# Substitutions in a nanobody against an MmcQ/YjbR family protein

The target was an MmcQ/YjbR family DNA-binding protein from Enterobacterales.

Target sequence: MTNSDLLTYCMSKPGAEQSVHSDWKATQIKSNGVLFAMVHEVKGRPAVSLKSTPALAELLREEHNDIFPSQHLNKSHWSTLYLDGSLKDSQIYYLVDASFDQIATVK

Starting nanobody, numbered sequentially along the chain: QLQLVESGGGLVQAGGSMRLSCAASRNIGFVYSGWHRQAPGKQRELVAKIFAGEPSYADSVKGRFTISRDNTKNTVYLQMNSLKVEDTAVYYCAALGVSSEGMYWGQGTQVTVSS

Predicted structure:
Amino acid sequence: MTNSDLLTYCMSKPGAEQSVHSDWKATQIKSNGVLFAMVHEVKGRPAVSLKSTPALAELLREEHNDIFPSQHLNKSHWSTLYLDGSLKDSQIYYLVDASFDQIATVK
Amino acid sequence: QLQLVESGGGLVQAGGSMRLSCAASRNIGFVYSGWHRQAPGKQRELVAKIFAGEPSYADSVKGRFTISRDNTKNTVYLQMNSLKVEDTAVYYCAALGVSSEGMYWGQGTQVTVSS
Repeated sequence: MTNSDLLTYCMSKPGAEQSVHSDWKATQIKSNGVLFAMVHEVKGRPAVSLKSTPALAELLREEHNDIFPSQHLNKSHWSTLYLDGSLKDSQIYYLVDASFDQIATVK
Repeated sequence: QLQLVESGGGLVQAGGSMRLSCAASRNIGFVYSGWHRQAPGKQRELVAKIFAGEPSYADSVKGRFTISRDNTKNTVYLQMNSLKVEDTAVYYCAALGVSSEGMYWGQGTQVTVSS
């Protein structure tokens, strides 16, 4: 999928708002002020950074050698994955949902 | 806390079919659901998994086993067809939820395939 496809999906989430982080050349997507996705490029490839528990982040990196810790965000809770990498589109959408649900359950 | 309970194991003749169930005690969003097995004197091995909604299988069971999930029942299934004696093992359910601190494991269910 493209960055545009992913942005459209993220913006479908309740309360989603986007803003551009010019220093990182990234689009941040927040719900009620809480970040759940960051859409950007890594090494010229479309990528997204998503939030998870440390356990899920570890599993993702074990299952896929092209998933890595976020450069800009908390490395134990944020993983970066390529939109053109080893994950299918359906898995990327699933992980966006998981990231959104993670922030919806945080007190 | 979260408990995983396997059921459906038992004795079956080679060529037969069996369905294993793994019921979770709570409805949490599962990112990983999997079946592992351990035969006597062997290491535990992955049999089948659903990871981020996508099923995959060990080569030894492809075309014979099917993993599926019923989210309304918090249950993952393993349909085992064309069973072979080498499928004899204790089968363990494993799961990771989106908010989990670690992998959860069931206590296992014995599957015995007789010739």

All structures and binding outcomes here were computed, and none was tested by experiment.

## F30→L

The substitution F30→L in CDR1 improved predicted binding. Both residues hydrogen-bonded to target Y94 through the backbone, a contact that needs no particular side chain, so the contacts did not explain the gain. This variant became the working design.

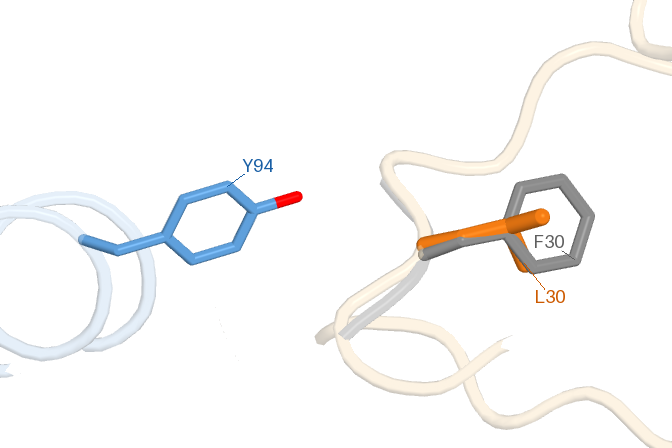
F30→L beside target Y94, with the old side chain in gray, the new one in orange and the target in blue. The close-ups each come from a single predicted structure, whose polar contacts are dashed; the text follows the consensus of the predictions, so the two can differ.

## S100→K

Computed binding went down sharply with S100→K in CDR3. The serine had made a backbone hydrogen bond to T53 in a target loop, whereas with lysine the nanobody could not be placed reliably on the target. A long, charged side chain may not have fitted where the backbones came so close. S100 was kept.

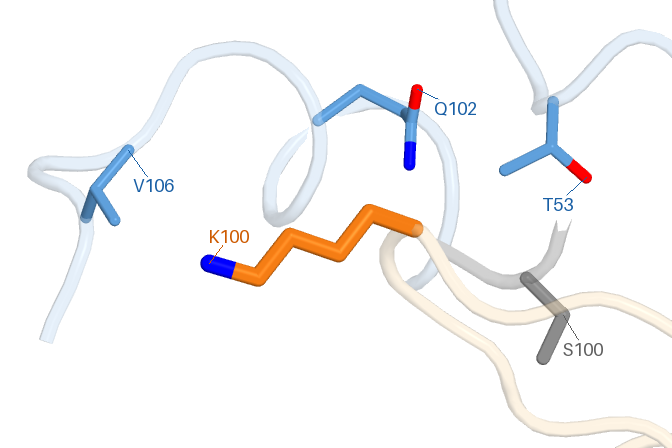
S100→K with target T53, Q102 and V106.

## G29→I

G29→I in CDR1 made the modelled interaction much stronger. Glycine, which lacks a side chain, had made no lasting contact. Isoleucine lay against Y94, D97, A98 and D101 along one face of a target helix, and binder F51 also gained a contact with target H64. The benefit probably came from covering unused helix surface with a branched, hydrophobic group. I29 joined L30 in the working design.

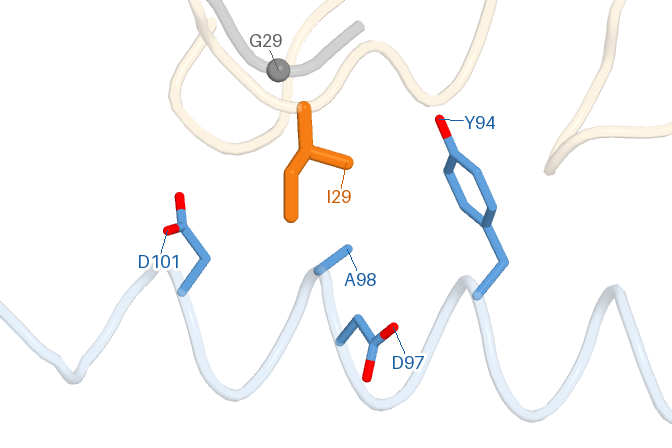
G29→I with target Y94, D97, A98 and D101.

## L96→F

In CDR3, L96→F was predicted to strengthen binding. Like leucine, phenylalanine touched A55, L56 and L59, a hydrophobic patch on another target helix, and its longer reach may have covered that patch better. Elsewhere, binder Y32 gained contact with target E63, while binder F51 lost target L59 and H64. F96 was carried forward.

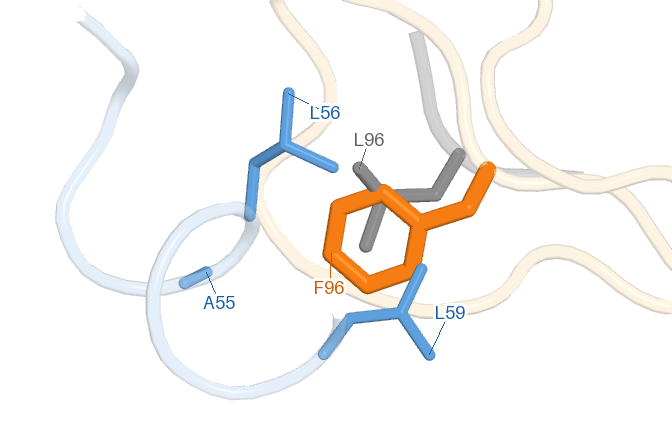
L96→F with target A55, L56 and L59.

## F96→M

Predicted binding was essentially unchanged by F96→M. Methionine met the same target residues, A55, L56 and L59. This suggested that the patch did not need an aromatic ring, and that a long, flexible hydrophobic chain could serve about as well. The working design retained F96.

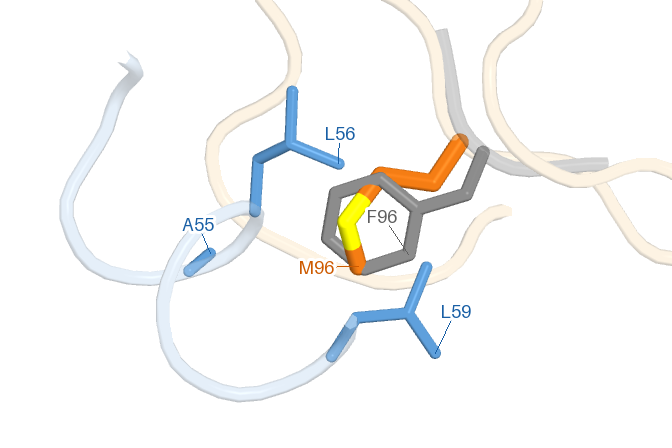
F96→M with target A55, L56 and L59.

## S99→H

The CDR3 substitution S99→H left computed binding about level. Serine had only grazed target T53 and Q102, whereas histidine rested against Q102 and hydrogen-bonded to both it and target D101. Polar groups must give up bonds to water to bond with each other, which may be why the new contacts brought no clear benefit. S99 stayed.

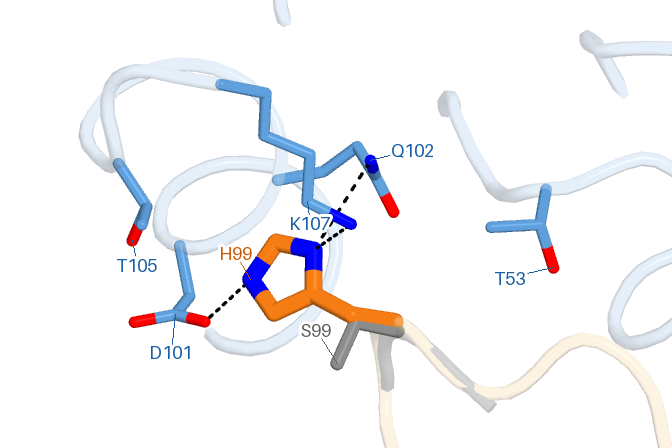
S99→H with target T53, D101, Q102, T105 and K107.

## E54→L

With E54→L in CDR2, the modelled interaction was about as strong as before. Glutamate had touched target K88 and Q91, forming a salt bridge with K88, while leucine kept only the Q91 contact. The salt bridge therefore seemed to contribute little overall, as is common for charge pairs exposed to water. The substitution was not adopted.

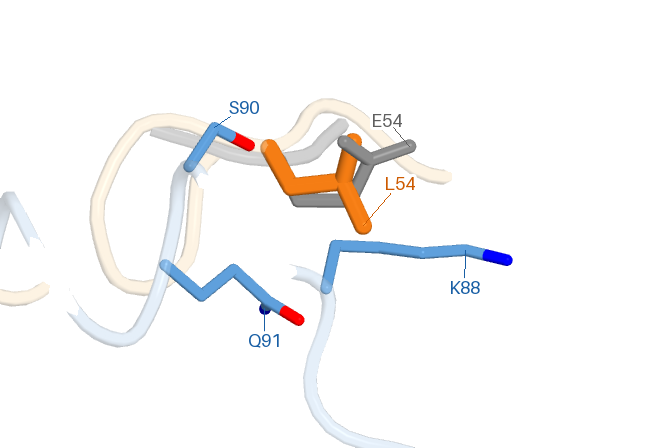
E54→L with target K88, S90 and Q91.

## Y32→F

Y32→F in CDR1 was computed to be roughly neutral. The change removed only the tyrosine hydroxyl, and the ring still lay against target L59 and E63. The ring thus appeared to be the useful part of this residue. The working design kept Y32.

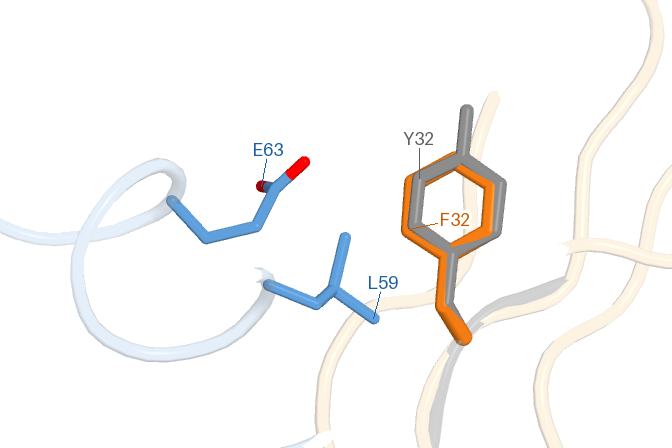
Y32→F with target L59 and E63.

## V98→K

Predicted binding was greatly reduced by V98→K in CDR3. Valine had sat against target A98, but lysine found no stable partner, and the nanobody shifted on the target. Binder I29 lost target Y94, A98 and D101. The new contacts did not compensate: binder V31 met target Y94, binder L46 met target E63, and binder Y32 hydrogen-bonded to E63.

A likely reading is that a long, charged side chain could not settle into a small nonpolar site, and that the resulting movement pulled I29 off its helix. V98 was retained.

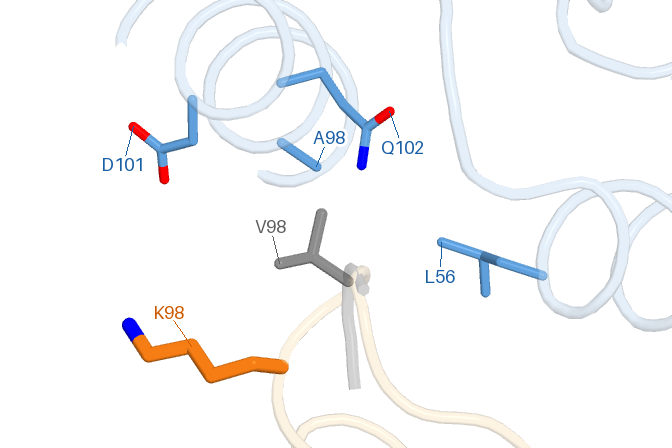
V98→K with target L56, A98, D101 and Q102.

## A52→V

The modelled interaction became much weaker with A52→V in CDR2. Valine touched target Q91, Y94 and L95, just as alanine had. The losses appeared elsewhere, as binder I29 parted from target A98 and binder Y32 from target L59 and E63. Alanine probably filled the available space already, so that extra bulk wedged the neighboring surfaces apart. A52 stayed in the working design.

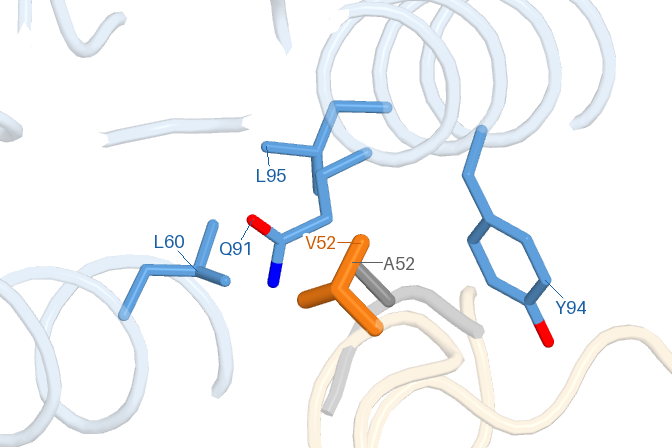
A52→V with target L60, Q91, Y94 and L95.

## E54→W

E54→W made little difference to predicted binding. Tryptophan preserved the contacts with target K88 and Q91 but could not form the salt bridge. Its large ring was accommodated, apparently without finding a hydrophobic pocket that would reward it. The variant was set aside.

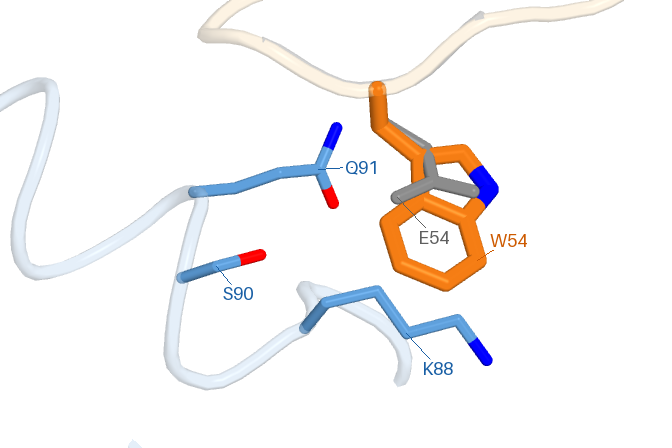
E54→W with target K88, S90 and Q91.

## E54→Y

Computed binding held about steady with E54→Y. Tyrosine also lay against target K88 and Q91 without glutamate's salt bridge. The result supported the view that this position did not require a negative charge. E54 remained in place.

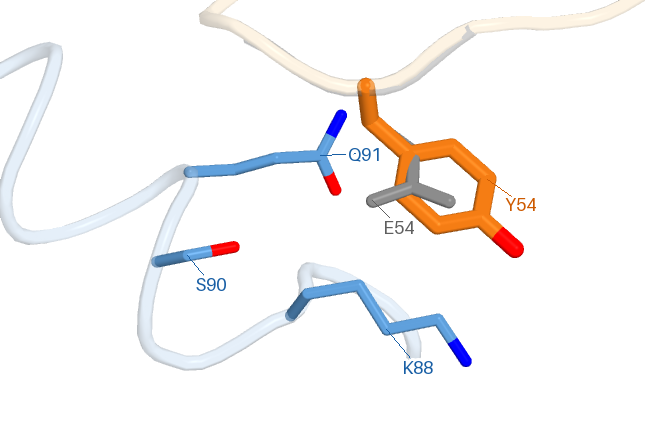
E54→Y with target K88, S90 and Q91.

## E101→V

In CDR3, E101→V left the modelled interaction much as it was. Both glutamate and valine made only glancing contact with target A55. The position probably lay too near the edge of the interface for the switch from charged to hydrophobic to matter. Binder E101 was kept.

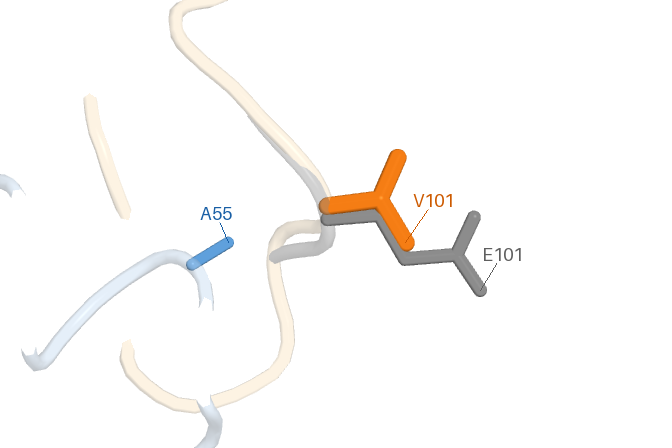
E101→V with target A55.

## E54→D

Predicted binding was about the same after E54→D. Aspartate is one carbon shorter than glutamate, yet it maintained the contacts with target K88 and Q91, including the salt bridge to K88. Taken together, the variants at this position suggested a tolerant site with little preference for size or charge. The working design did not change.

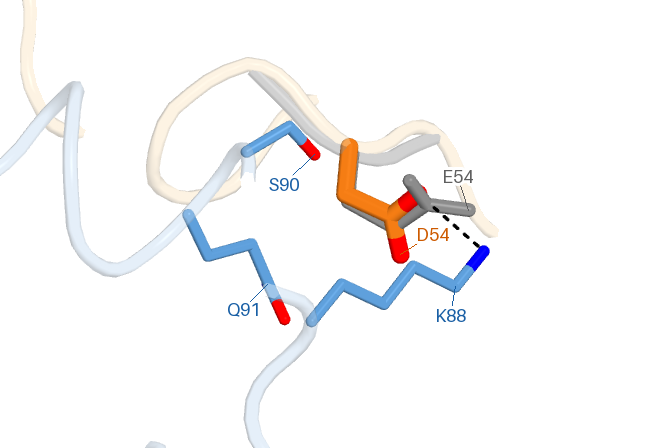
E54→D with target K88, S90 and Q91.

## A52→H

A52→H was computed to be highly unfavorable. Alanine had nestled against target Q91, Y94 and L95, but the histidine variant gave no dependable arrangement of the complex, so its contacts could not be read. As with valine, the result pointed to a space too tight for a larger side chain. A52 was retained.

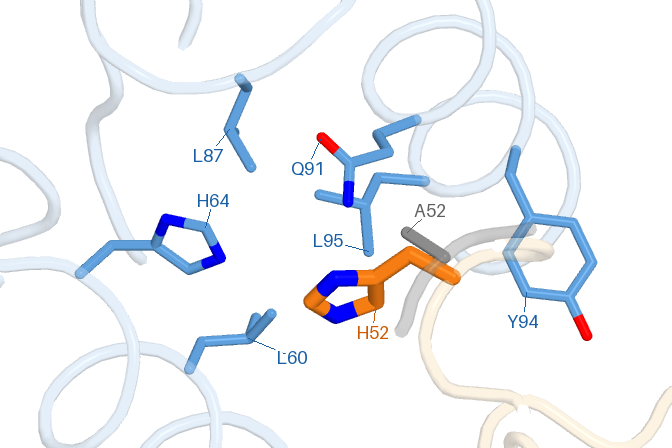
A52→H with target L60, H64, L87, Q91, Y94 and L95.

## F51→Y

F51→Y in CDR2 was predicted to weaken binding. Phenylalanine had contacted target L60, E63 and I67. Tyrosine kept L60, E63 and the backbone hydrogen bond to target Q91, but exchanged I67 for target H64, to which it also hydrogen-bonded. Meanwhile, binder I29 lost target A98, and binder Y32 lost target L59 and E63.

Fitting a hydroxyl into this largely hydrophobic site may have displaced the ring and disturbed CDR1, costing more than the new bond returned. F51 was kept.

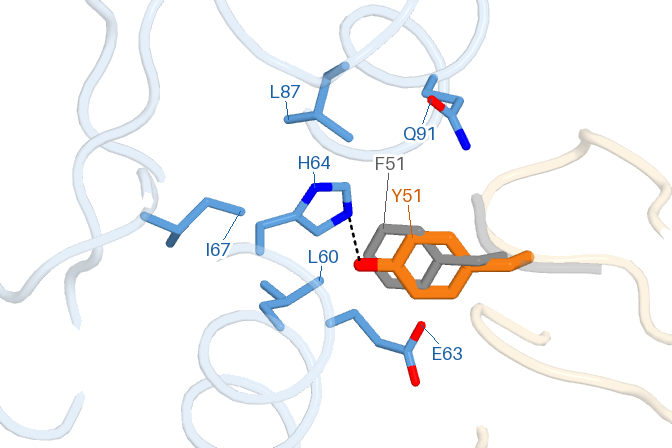
F51→Y with target L60, E63, H64, I67, L87 and Q91.

## F30→L + G29→I + L96→F

The best design overall carried F30→L + G29→I + L96→F. Its predicted binding was greatly improved over that of the starting nanobody, and its interface was modelled with confidence.

Final sequence: QLQLVESGGGLVQAGGSMRLSCAASRNIILVYSGWHRQAPGKQRELVAKIFAGEPSYADSVKGRFTISRDNTKNTVYLQMNSLKVEDTAVYYCAAFGVSSEGMYWGQGTQVTVSS

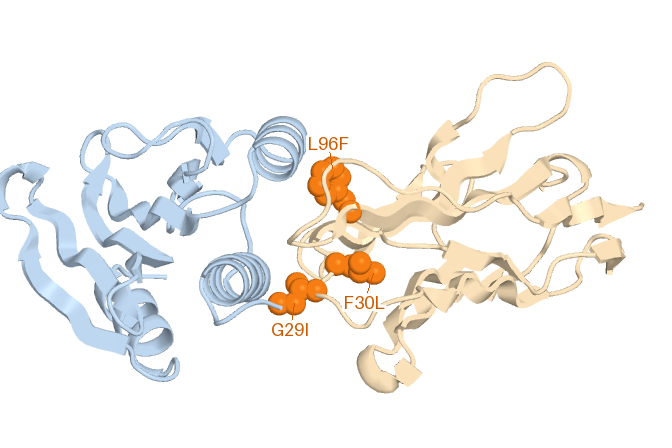
The whole final complex, with the target in pale blue, the binder in pale orange and the side chains that differ from the start as orange spheres.

## What the predictions favored for this target

The predictions favored hydrophobic side chains fitted closely to two helical surfaces. On one, binder I29 covered target Y94, A98 and D101 and gave the largest gain, while the compact V98 also met A98 and the small A52 sat against Q91, Y94 and L95. On the other, target A55, L56 and L59 were better served by phenylalanine or methionine than by leucine at binder position 96. Nearby, binder position 51 favored phenylalanine over tyrosine, whereas position 32 accepted either ring. Leucine was preferred to phenylalanine at binder position 30, for no evident reason.

Polar contacts completed the modelled interface, with backbone hydrogen bonds from binder L30, F51 and S100 to target Y94, Q91 and T53, respectively. Binder K49 formed a salt bridge with target E63, though no variant tested its importance. Binder positions 54, 99 and 101 tolerated the substitutions tried but gained nothing clear from them.

The predictions argued against added bulk at binder position 52, lysine at 98 or 100, and a hydroxyl on the ring at 51. Wherever these variants could be placed on the target, I29 had lost contact with target A98, so a substitution is best judged across the whole interface as well as at its own site.